# Side-chain swaps in a minibinder against a DUF1508 protein

The starting design is a 64-residue minibinder that lays its third strand alongside a strand of its target, a DUF1508 domain-containing protein from Flavobacteriia, and rests its first helix on the neighboring side chains. All structures and binding changes here are computed, not measured.

Target sequence: MSAFIISKRINDEYKFEFTSRRGKVIFTSNNFELKFECEDEIEFLKATVGDAVFLKFKSSRGKFFFRLIIHDKEMAISRKYTTQLLLQKGIDEIIKYASKSEILDFSNNDFTFFDDLEQEQ

Starting design: MIIVKIFPIGKDEWEAEIYTDEGLDVLLIPNKYELQVLIRWAKSLAKKKGMPIEFLWYASKEDQ

Backbone model:
């Protein structure tokens, strides 16, 4: 099931990620100071995904990624993909499922933030 | 400085090269609308980074 995942970063800022039906992150949002800003951005994205422009980049290391733009606002950056075909599959999943995907809030779960920096550093 | 080089590659299709302090990214731009979005996004990026931006418009990739 595709979903939006809200989590809290170590610096107490919030973000959301959109995940594929197989649980892979497709894109990651900007940071938000307040959770309601994060939630509002998800609802805006869900309502306006039909207006999305996916600017498709090829990095100097030969990986492919997109920036998700809606109404001239950069909403998110995708994970890096090894091929354009895989990138397009990620885009297709957003177009098909984002507007009807559930929002799962893991920002209050002590285990949603797996922080390598705090554990063994 | 941010430099955006824009090359036509067909009717209403472009390739863009974006040079920033983080390196070079290349885009395929399949229509005029996405070209306009790219231009606005790049200007917004330059403003966010506090950097000047320059757009270079070419007649073809061979003019580079």
């Amino acid at each position: 099931m595709s979903a939006f995942i809200i989590s809290k970063r170590i610096n107490d800022e919030y973000k959301f990620e959109f995940t594929s039906r197989r649980g892979k992150v497709i894109f990651t949002s900007n940071n938000f100071e307040l959770k309601f800003e994060c939630e509002d951005e998800i609802e805006f994205l869900k309502a306006t995904v039909g207006d999305a422009v996916f600017l498709k980049f090829k990095s100097s290391r030969g990986k492919f990624f997109f920036r998700l733009i809606i109404h001239d606002k950069e909403m998110a950056i995708s994970r890096k993909y090894t091929t354009q075909l895989l990138l397009q599959k990620g885009i297709d999943e957003i177009i098909k499922y984002a507007s009807k995907s559930e929002i799962l809030d893991f920002s209050n779960n002590d285990f949603t933030f797996f922080d390598d920096l705090e554990q063994e550093q | 400085m941010i430099i955006v080089k824009i090359f036509p590659i067909g009717k209403d299709e472009w390739e863009a090269e974006i040079y920033t302090d983080e390196g070079l990214d290349v885009l395929l731009i399949p229509n005029k609308y996405e070209l306009q979005v790219l231009i606005r996004w790049a200007k917004s990026l330059a403003k966010k980074k506090g950097m000047p931006i320059e757009f270079l418009w070419y007649a073809s990739k061979e003019d580079q």

Each trial makes one swap in the parent, the best binder design so far.

## Trial 1

Would swapping leucine 27 to tyrosine, where the binder's strand meets target Leu55, Lys56 and Phe57, strengthen the grip?

No, the predicted grip is far weaker, and the parent stays. The variant has no reliable placement on the target; the ring may be too bulky for this spot.

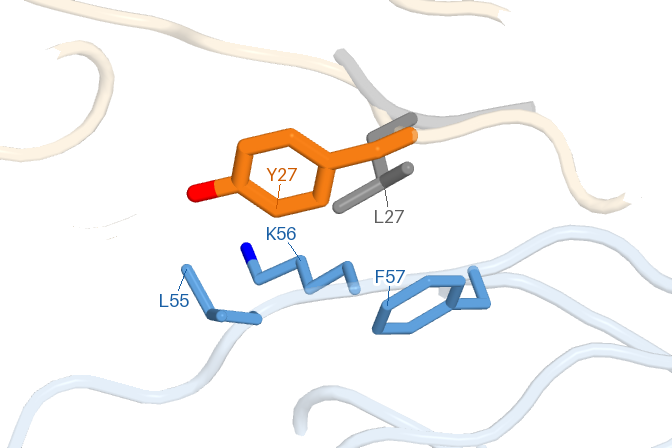
Leucine 27 to tyrosine, with the old side chain gray, the new one orange, and target Leu55, Lys56 and Phe57 blue. Throughout, dashed lines are the polar contacts of just the one model drawn; some don't hold up in repeat predictions, and the text doesn't count them.

## Trial 2

What does swapping leucine 27 to lysine, against those same target residues, do to the interaction?

It greatly loosens the modelled interaction, so leucine remains. How the variant sits is uncertain, but a charged tip probably suits target Leu55 and Phe57 poorly.

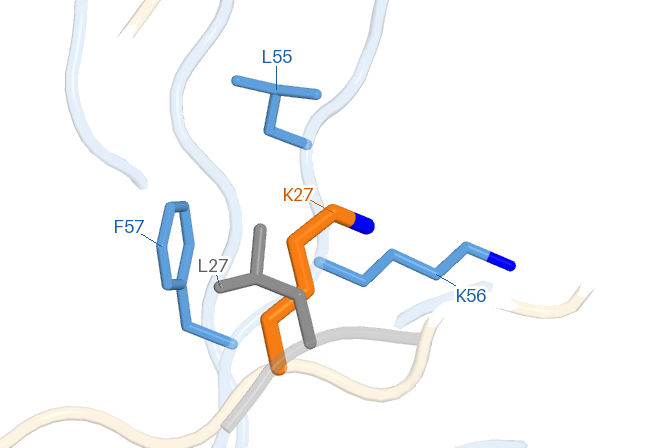
Leucine 27 to lysine, beside target Leu55, Lys56 and Phe57.

## Trial 3

Trp41, on the binder's helix, lies against target Leu55, Phe57 and Arg67 and hydrogen-bonds to Glu74. Does swapping tryptophan 41 to leucine improve binding, or is it a liability?

It's a large predicted liability and is dropped. No dependable bound arrangement emerges. Leucine is hydrophobic, but likely cannot replace the broad ring and its hydrogen bond.

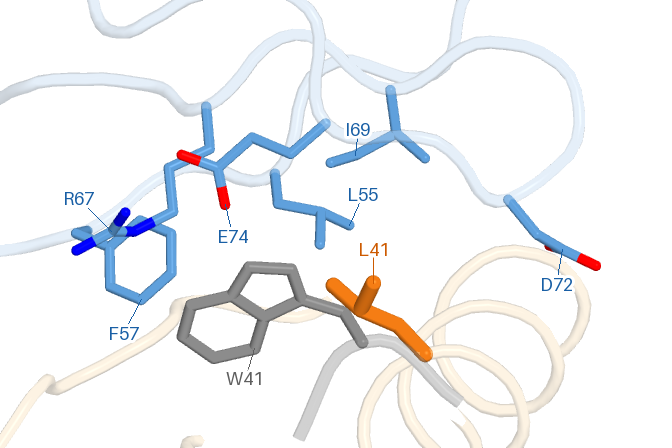
Tryptophan 41 to leucine, with target Leu55, Phe57, Arg67 and Glu74 among the neighbors.

## Trial 4

Does binding survive the swap of glutamate 34 to aspartate, where the helix touches target Val53?

No, it is predicted to weaken, and glutamate stays. The binder's placement becomes uncertain. Aspartate's shorter reach and poorer fit in helices may both contribute.

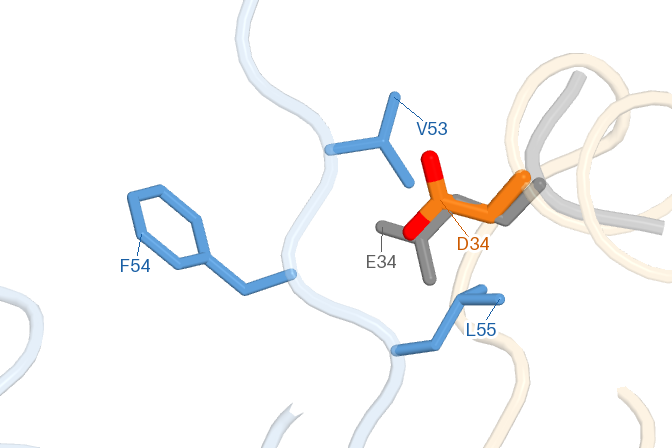
Glutamate 34 to aspartate, near target Val53, Phe54 and Leu55.

## Trial 5

Is binding gained or reduced by swapping tryptophan 41 to methionine, amid target Leu55, Phe57, Arg67 and Glu74?

Computed binding is sharply reduced, and the parent stands. No convincing complex forms. Methionine is flexible, but presumably too slim to cover this patch, and it has no donor for target Glu74.

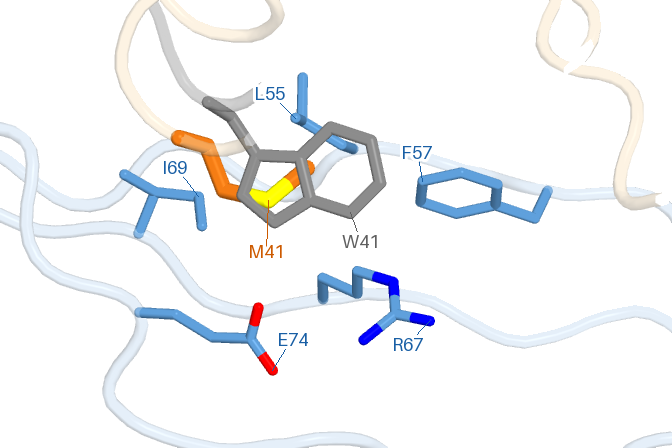
Tryptophan 41 to methionine, facing target Leu55, Phe57, Arg67, Ile69 and Glu74.

## Trial 6

Would swapping leucine 27 to arginine strengthen the hold on target Leu55, Lys56 and Phe57?

No, the expected hold is much weaker, and the swap is discarded. The variant cannot be placed with confidence. As with lysine, burying a charge among hydrophobic groups is the likely cost.

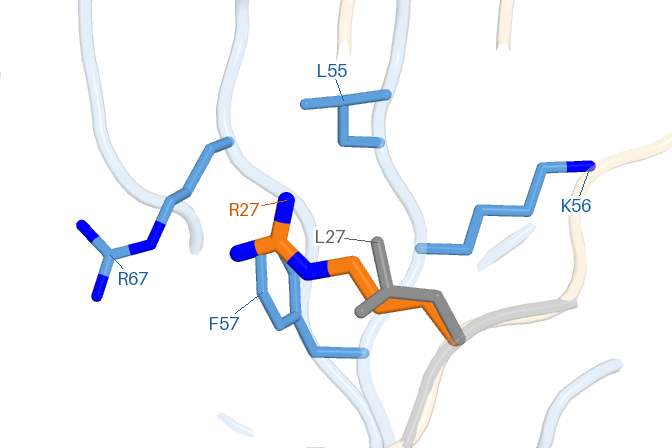
Leucine 27 to arginine, laid onto the parent's pose beside target Leu55, Lys56, Phe57 and Arg67.

## Trial 7

What does swapping aspartate 25 to glutamate do, where the binder's strand touches target Phe57 and Phe65?

Nothing notable; the predicted interaction holds, and the parent is retained. Glutamate keeps both contacts and adds a salt bridge to target Arg67. Restraining the longer side chain may offset that attraction.

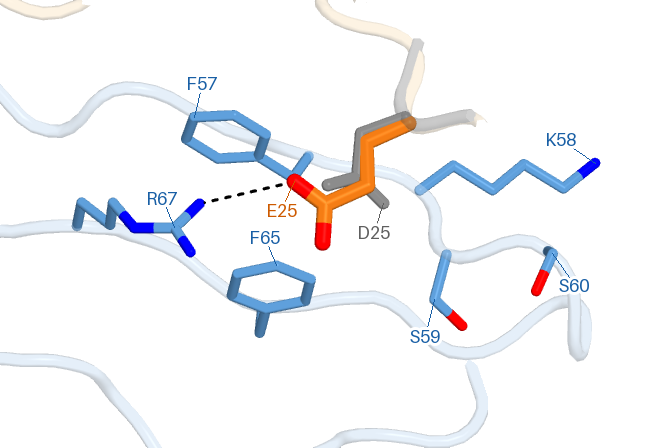
Aspartate 25 to glutamate, with target residues including Phe57, Phe65 and Arg67.

## Trial 8

Binder Val26 shares a backbone hydrogen bond with target Lys58. Does swapping valine 26 to isoleucine improve binding, or is it a liability?

Neither; it's predicted to be neutral and is not carried forward. The bond persists, and the extra carbon seems to find nothing useful to touch.

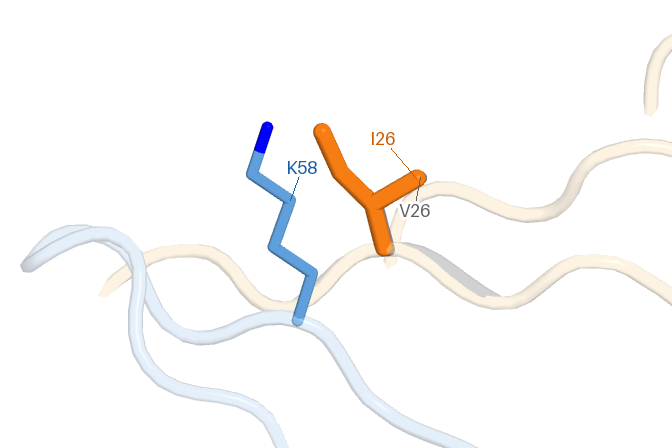
Valine 26 to isoleucine, beside target Lys58.

## Trial 9

Does binding survive the swap of valine 26 to threonine, at that same backbone link to target Lys58?

Yes, and predicted binding improves greatly, making this the new parent. The backbone bond remains, so the contacts do not explain the gain. Threonine keeps the branched shape that favors strands, and its hydroxyl may suit the surroundings better.

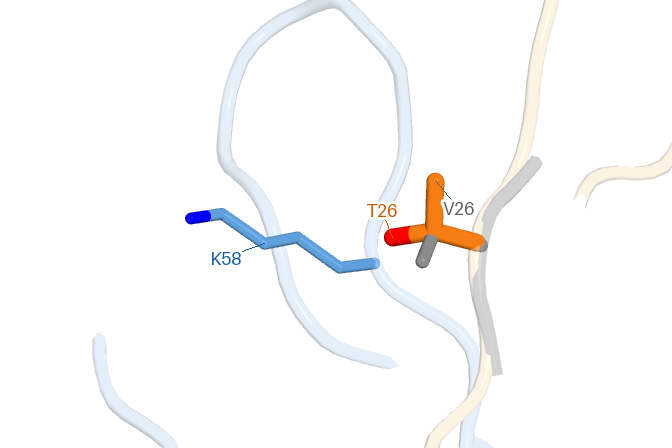
Valine 26 to threonine, beside target Lys58.

## Trial 10

Is binding gained or reduced by swapping leucine 27 to aspartate, against target Leu55, Lys56 and Phe57?

Modelled binding is heavily reduced, so the Thr26 parent stays. No trustworthy arrangement appears. Short, charged aspartate probably cannot supply the hydrophobic packing, even with target Lys56 nearby.

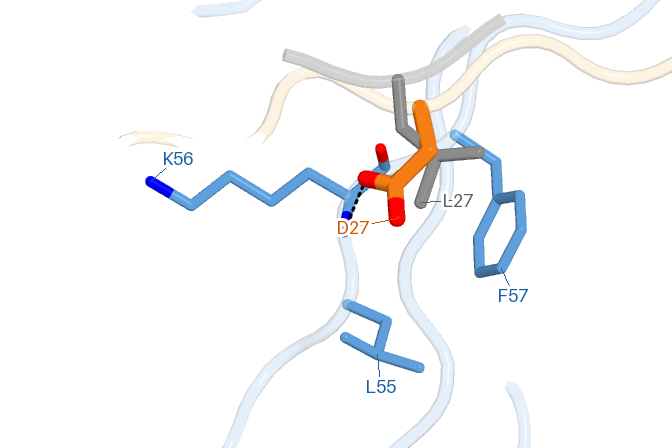
Leucine 27 to aspartate, against target Leu55, Lys56 and Phe57.

## Trial 11

Would swapping leucine 45 to glutamate, at a helix position with no consistent target contact, strengthen the grip?

No, predicted binding stays roughly where it was, and the parent is unchanged. The new negative charge lies near target Glu74, but water may screen the repulsion.

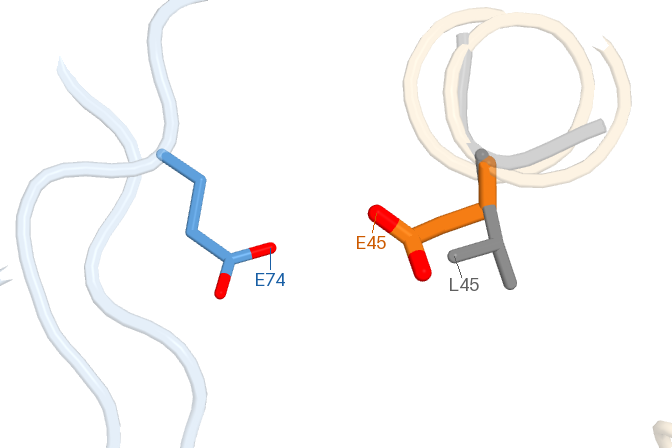
Leucine 45 to glutamate, near target Glu74.

## Trial 12

Arg40, on the binder's helix, touches target Asp72 and forms a salt bridge with it. What does swapping arginine 40 to threonine do?

Very little; the computed interaction holds, and the parent keeps arginine. Threonine still touches target Asp72 without the salt bridge, suggesting that the charge pair contributes little.

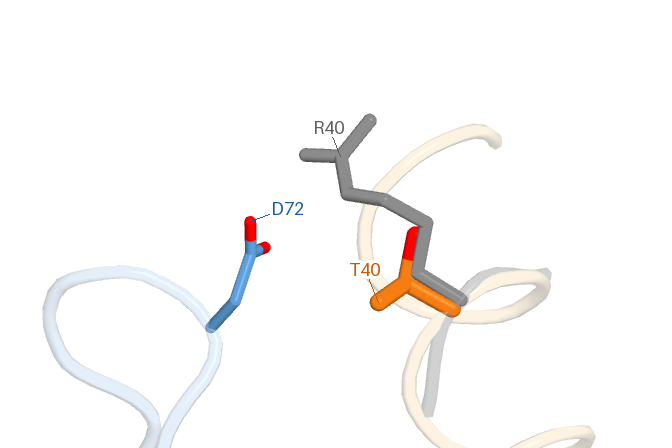
Arginine 40 to threonine, next to target Asp72.

## Trial 13

Leu24, on the binder's strand, shares a backbone hydrogen bond with target Ser60. Does swapping leucine 24 to methionine improve binding, or is it a liability?

It improves predicted binding, and Met24 joins Thr26 in the parent. The same backbone bond is present, leaving the gain unexplained by contacts.

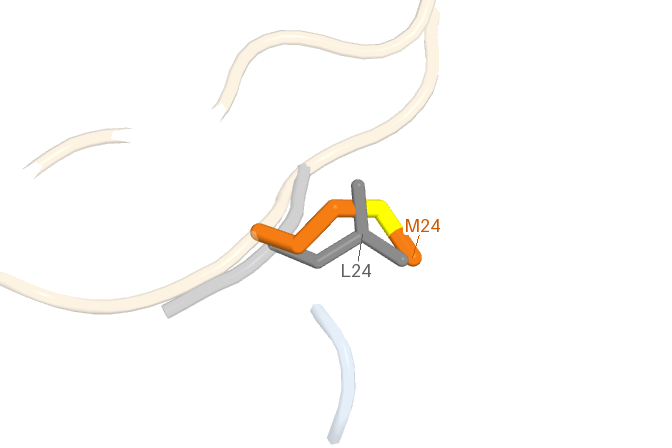
Leucine 24 to methionine, with no target residue close enough to draw.

## Trial 14

Does binding survive the swap of tryptophan 41 to serine, opposite target Leu55, Phe57, Arg67 and Glu74?

No, it is expected to weaken severely, and tryptophan stays. The binder's position is left in doubt. Tiny serine probably leaves most of the patch uncovered.

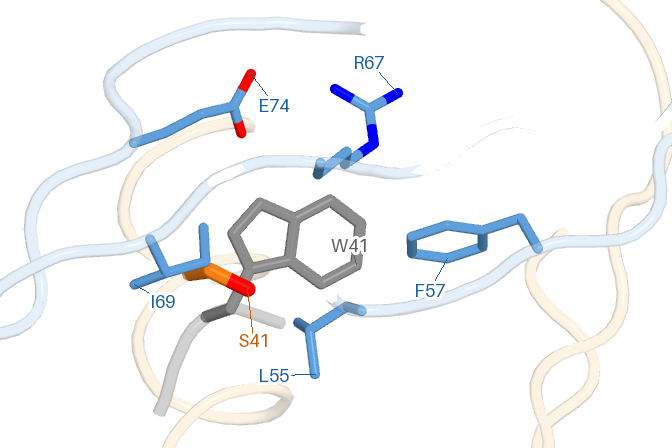
Tryptophan 41 to serine, opposite target Leu55, Phe57, Arg67, Ile69 and Glu74.

## Trial 15

Is binding gained or reduced by swapping leucine 38 to alanine, where the helix presses on target Leu55?

Predicted binding is gained, and the swap is carried forward. Alanine only grazes target Leu55. Binder Leu28 gains a backbone hydrogen bond to target Lys56, while binder Met24 loses its bond to target Ser60. Binder Asp25 and Glu34 lose contact with target Phe57 and Leu55, respectively. The smaller side chain may let the binder settle differently, shifting the strand pairing.

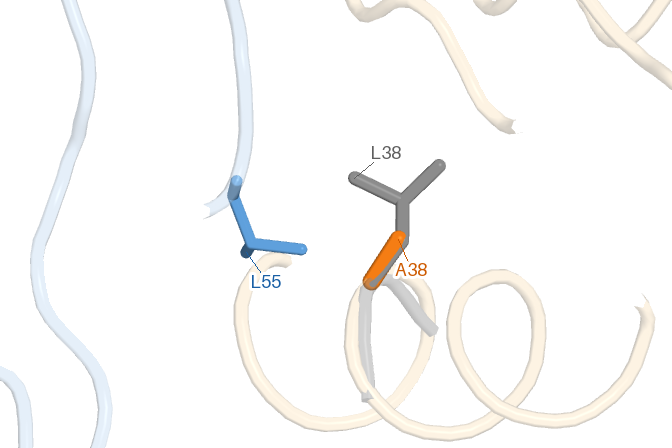
Leucine 38 to alanine, near target Leu55.

## Trial 16

Would swapping leucine 27 to phenylalanine strengthen the grip on target Leu55, Lys56 and Phe57?

No, the modelled grip is far weaker, and the parent stands. Of those partners, the ring keeps only Phe57, although target Lys56 gains a contact with binder Leu28 and a salt bridge with binder Glu34. Together with tyrosine's result, this suggests that shape matters as well as hydrophobicity.

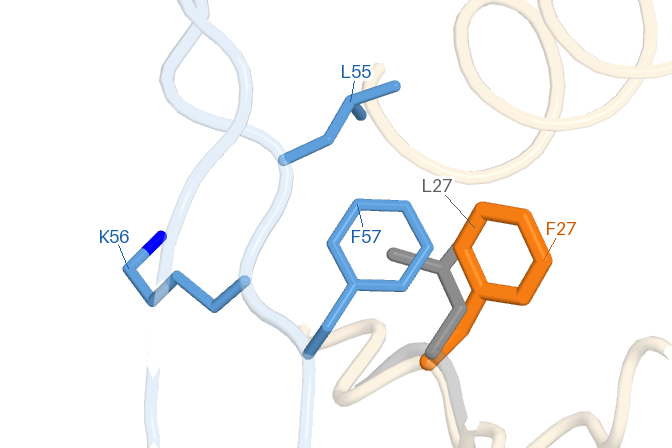
Leucine 27 to phenylalanine, beside target Leu55, Lys56 and Phe57.

## What does this target want from a binder?

The best design combines valine 26 to threonine, leucine 24 to methionine and leucine 38 to alanine, and is predicted to bind far better than the start, with a confidently modelled interface.

Final design: MIIVKIFPIGKDEWEAEIYTDEGMDTLLIPNKYELQVAIRWAKSLAKKKGMPIEFLWYASKEDQ

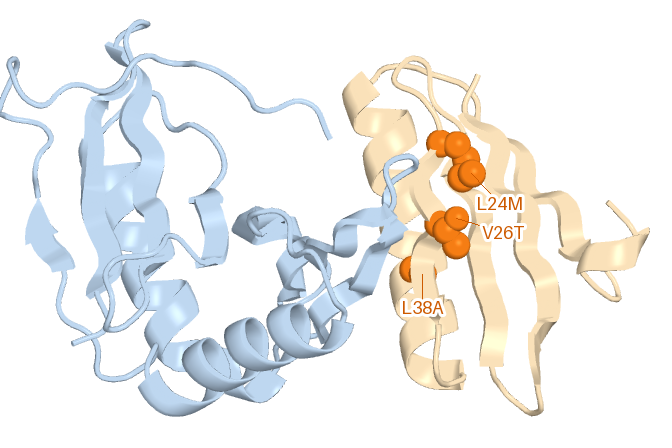
The final complex, with the target pale blue, the binder pale orange and the side chains that differ from the start as orange spheres.

The predictions favor a binder strand that pairs with the backbone of target Lys56 and Lys58, while binder Leu27 and Trp41 cover target Leu55 and Phe57. Position 27 prefers leucine's compact hydrophobic shape, and position 41 prefers tryptophan's broad ring, which also hydrogen-bonds to target Glu74. Binder Tyr33, Glu34 and Val37 extend the packing over target Val53.

They also favor small, polar threonine at binder position 26, flexible methionine at 24 and little bulk at 38. They argue against charged or aromatic residues at 27, smaller replacements at 41, and aspartate at 34. Adding a salt bridge at 25 or removing one at 40 makes little predicted difference, so close fit on the hydrophobic patch appears to matter more than the charge pairs around it.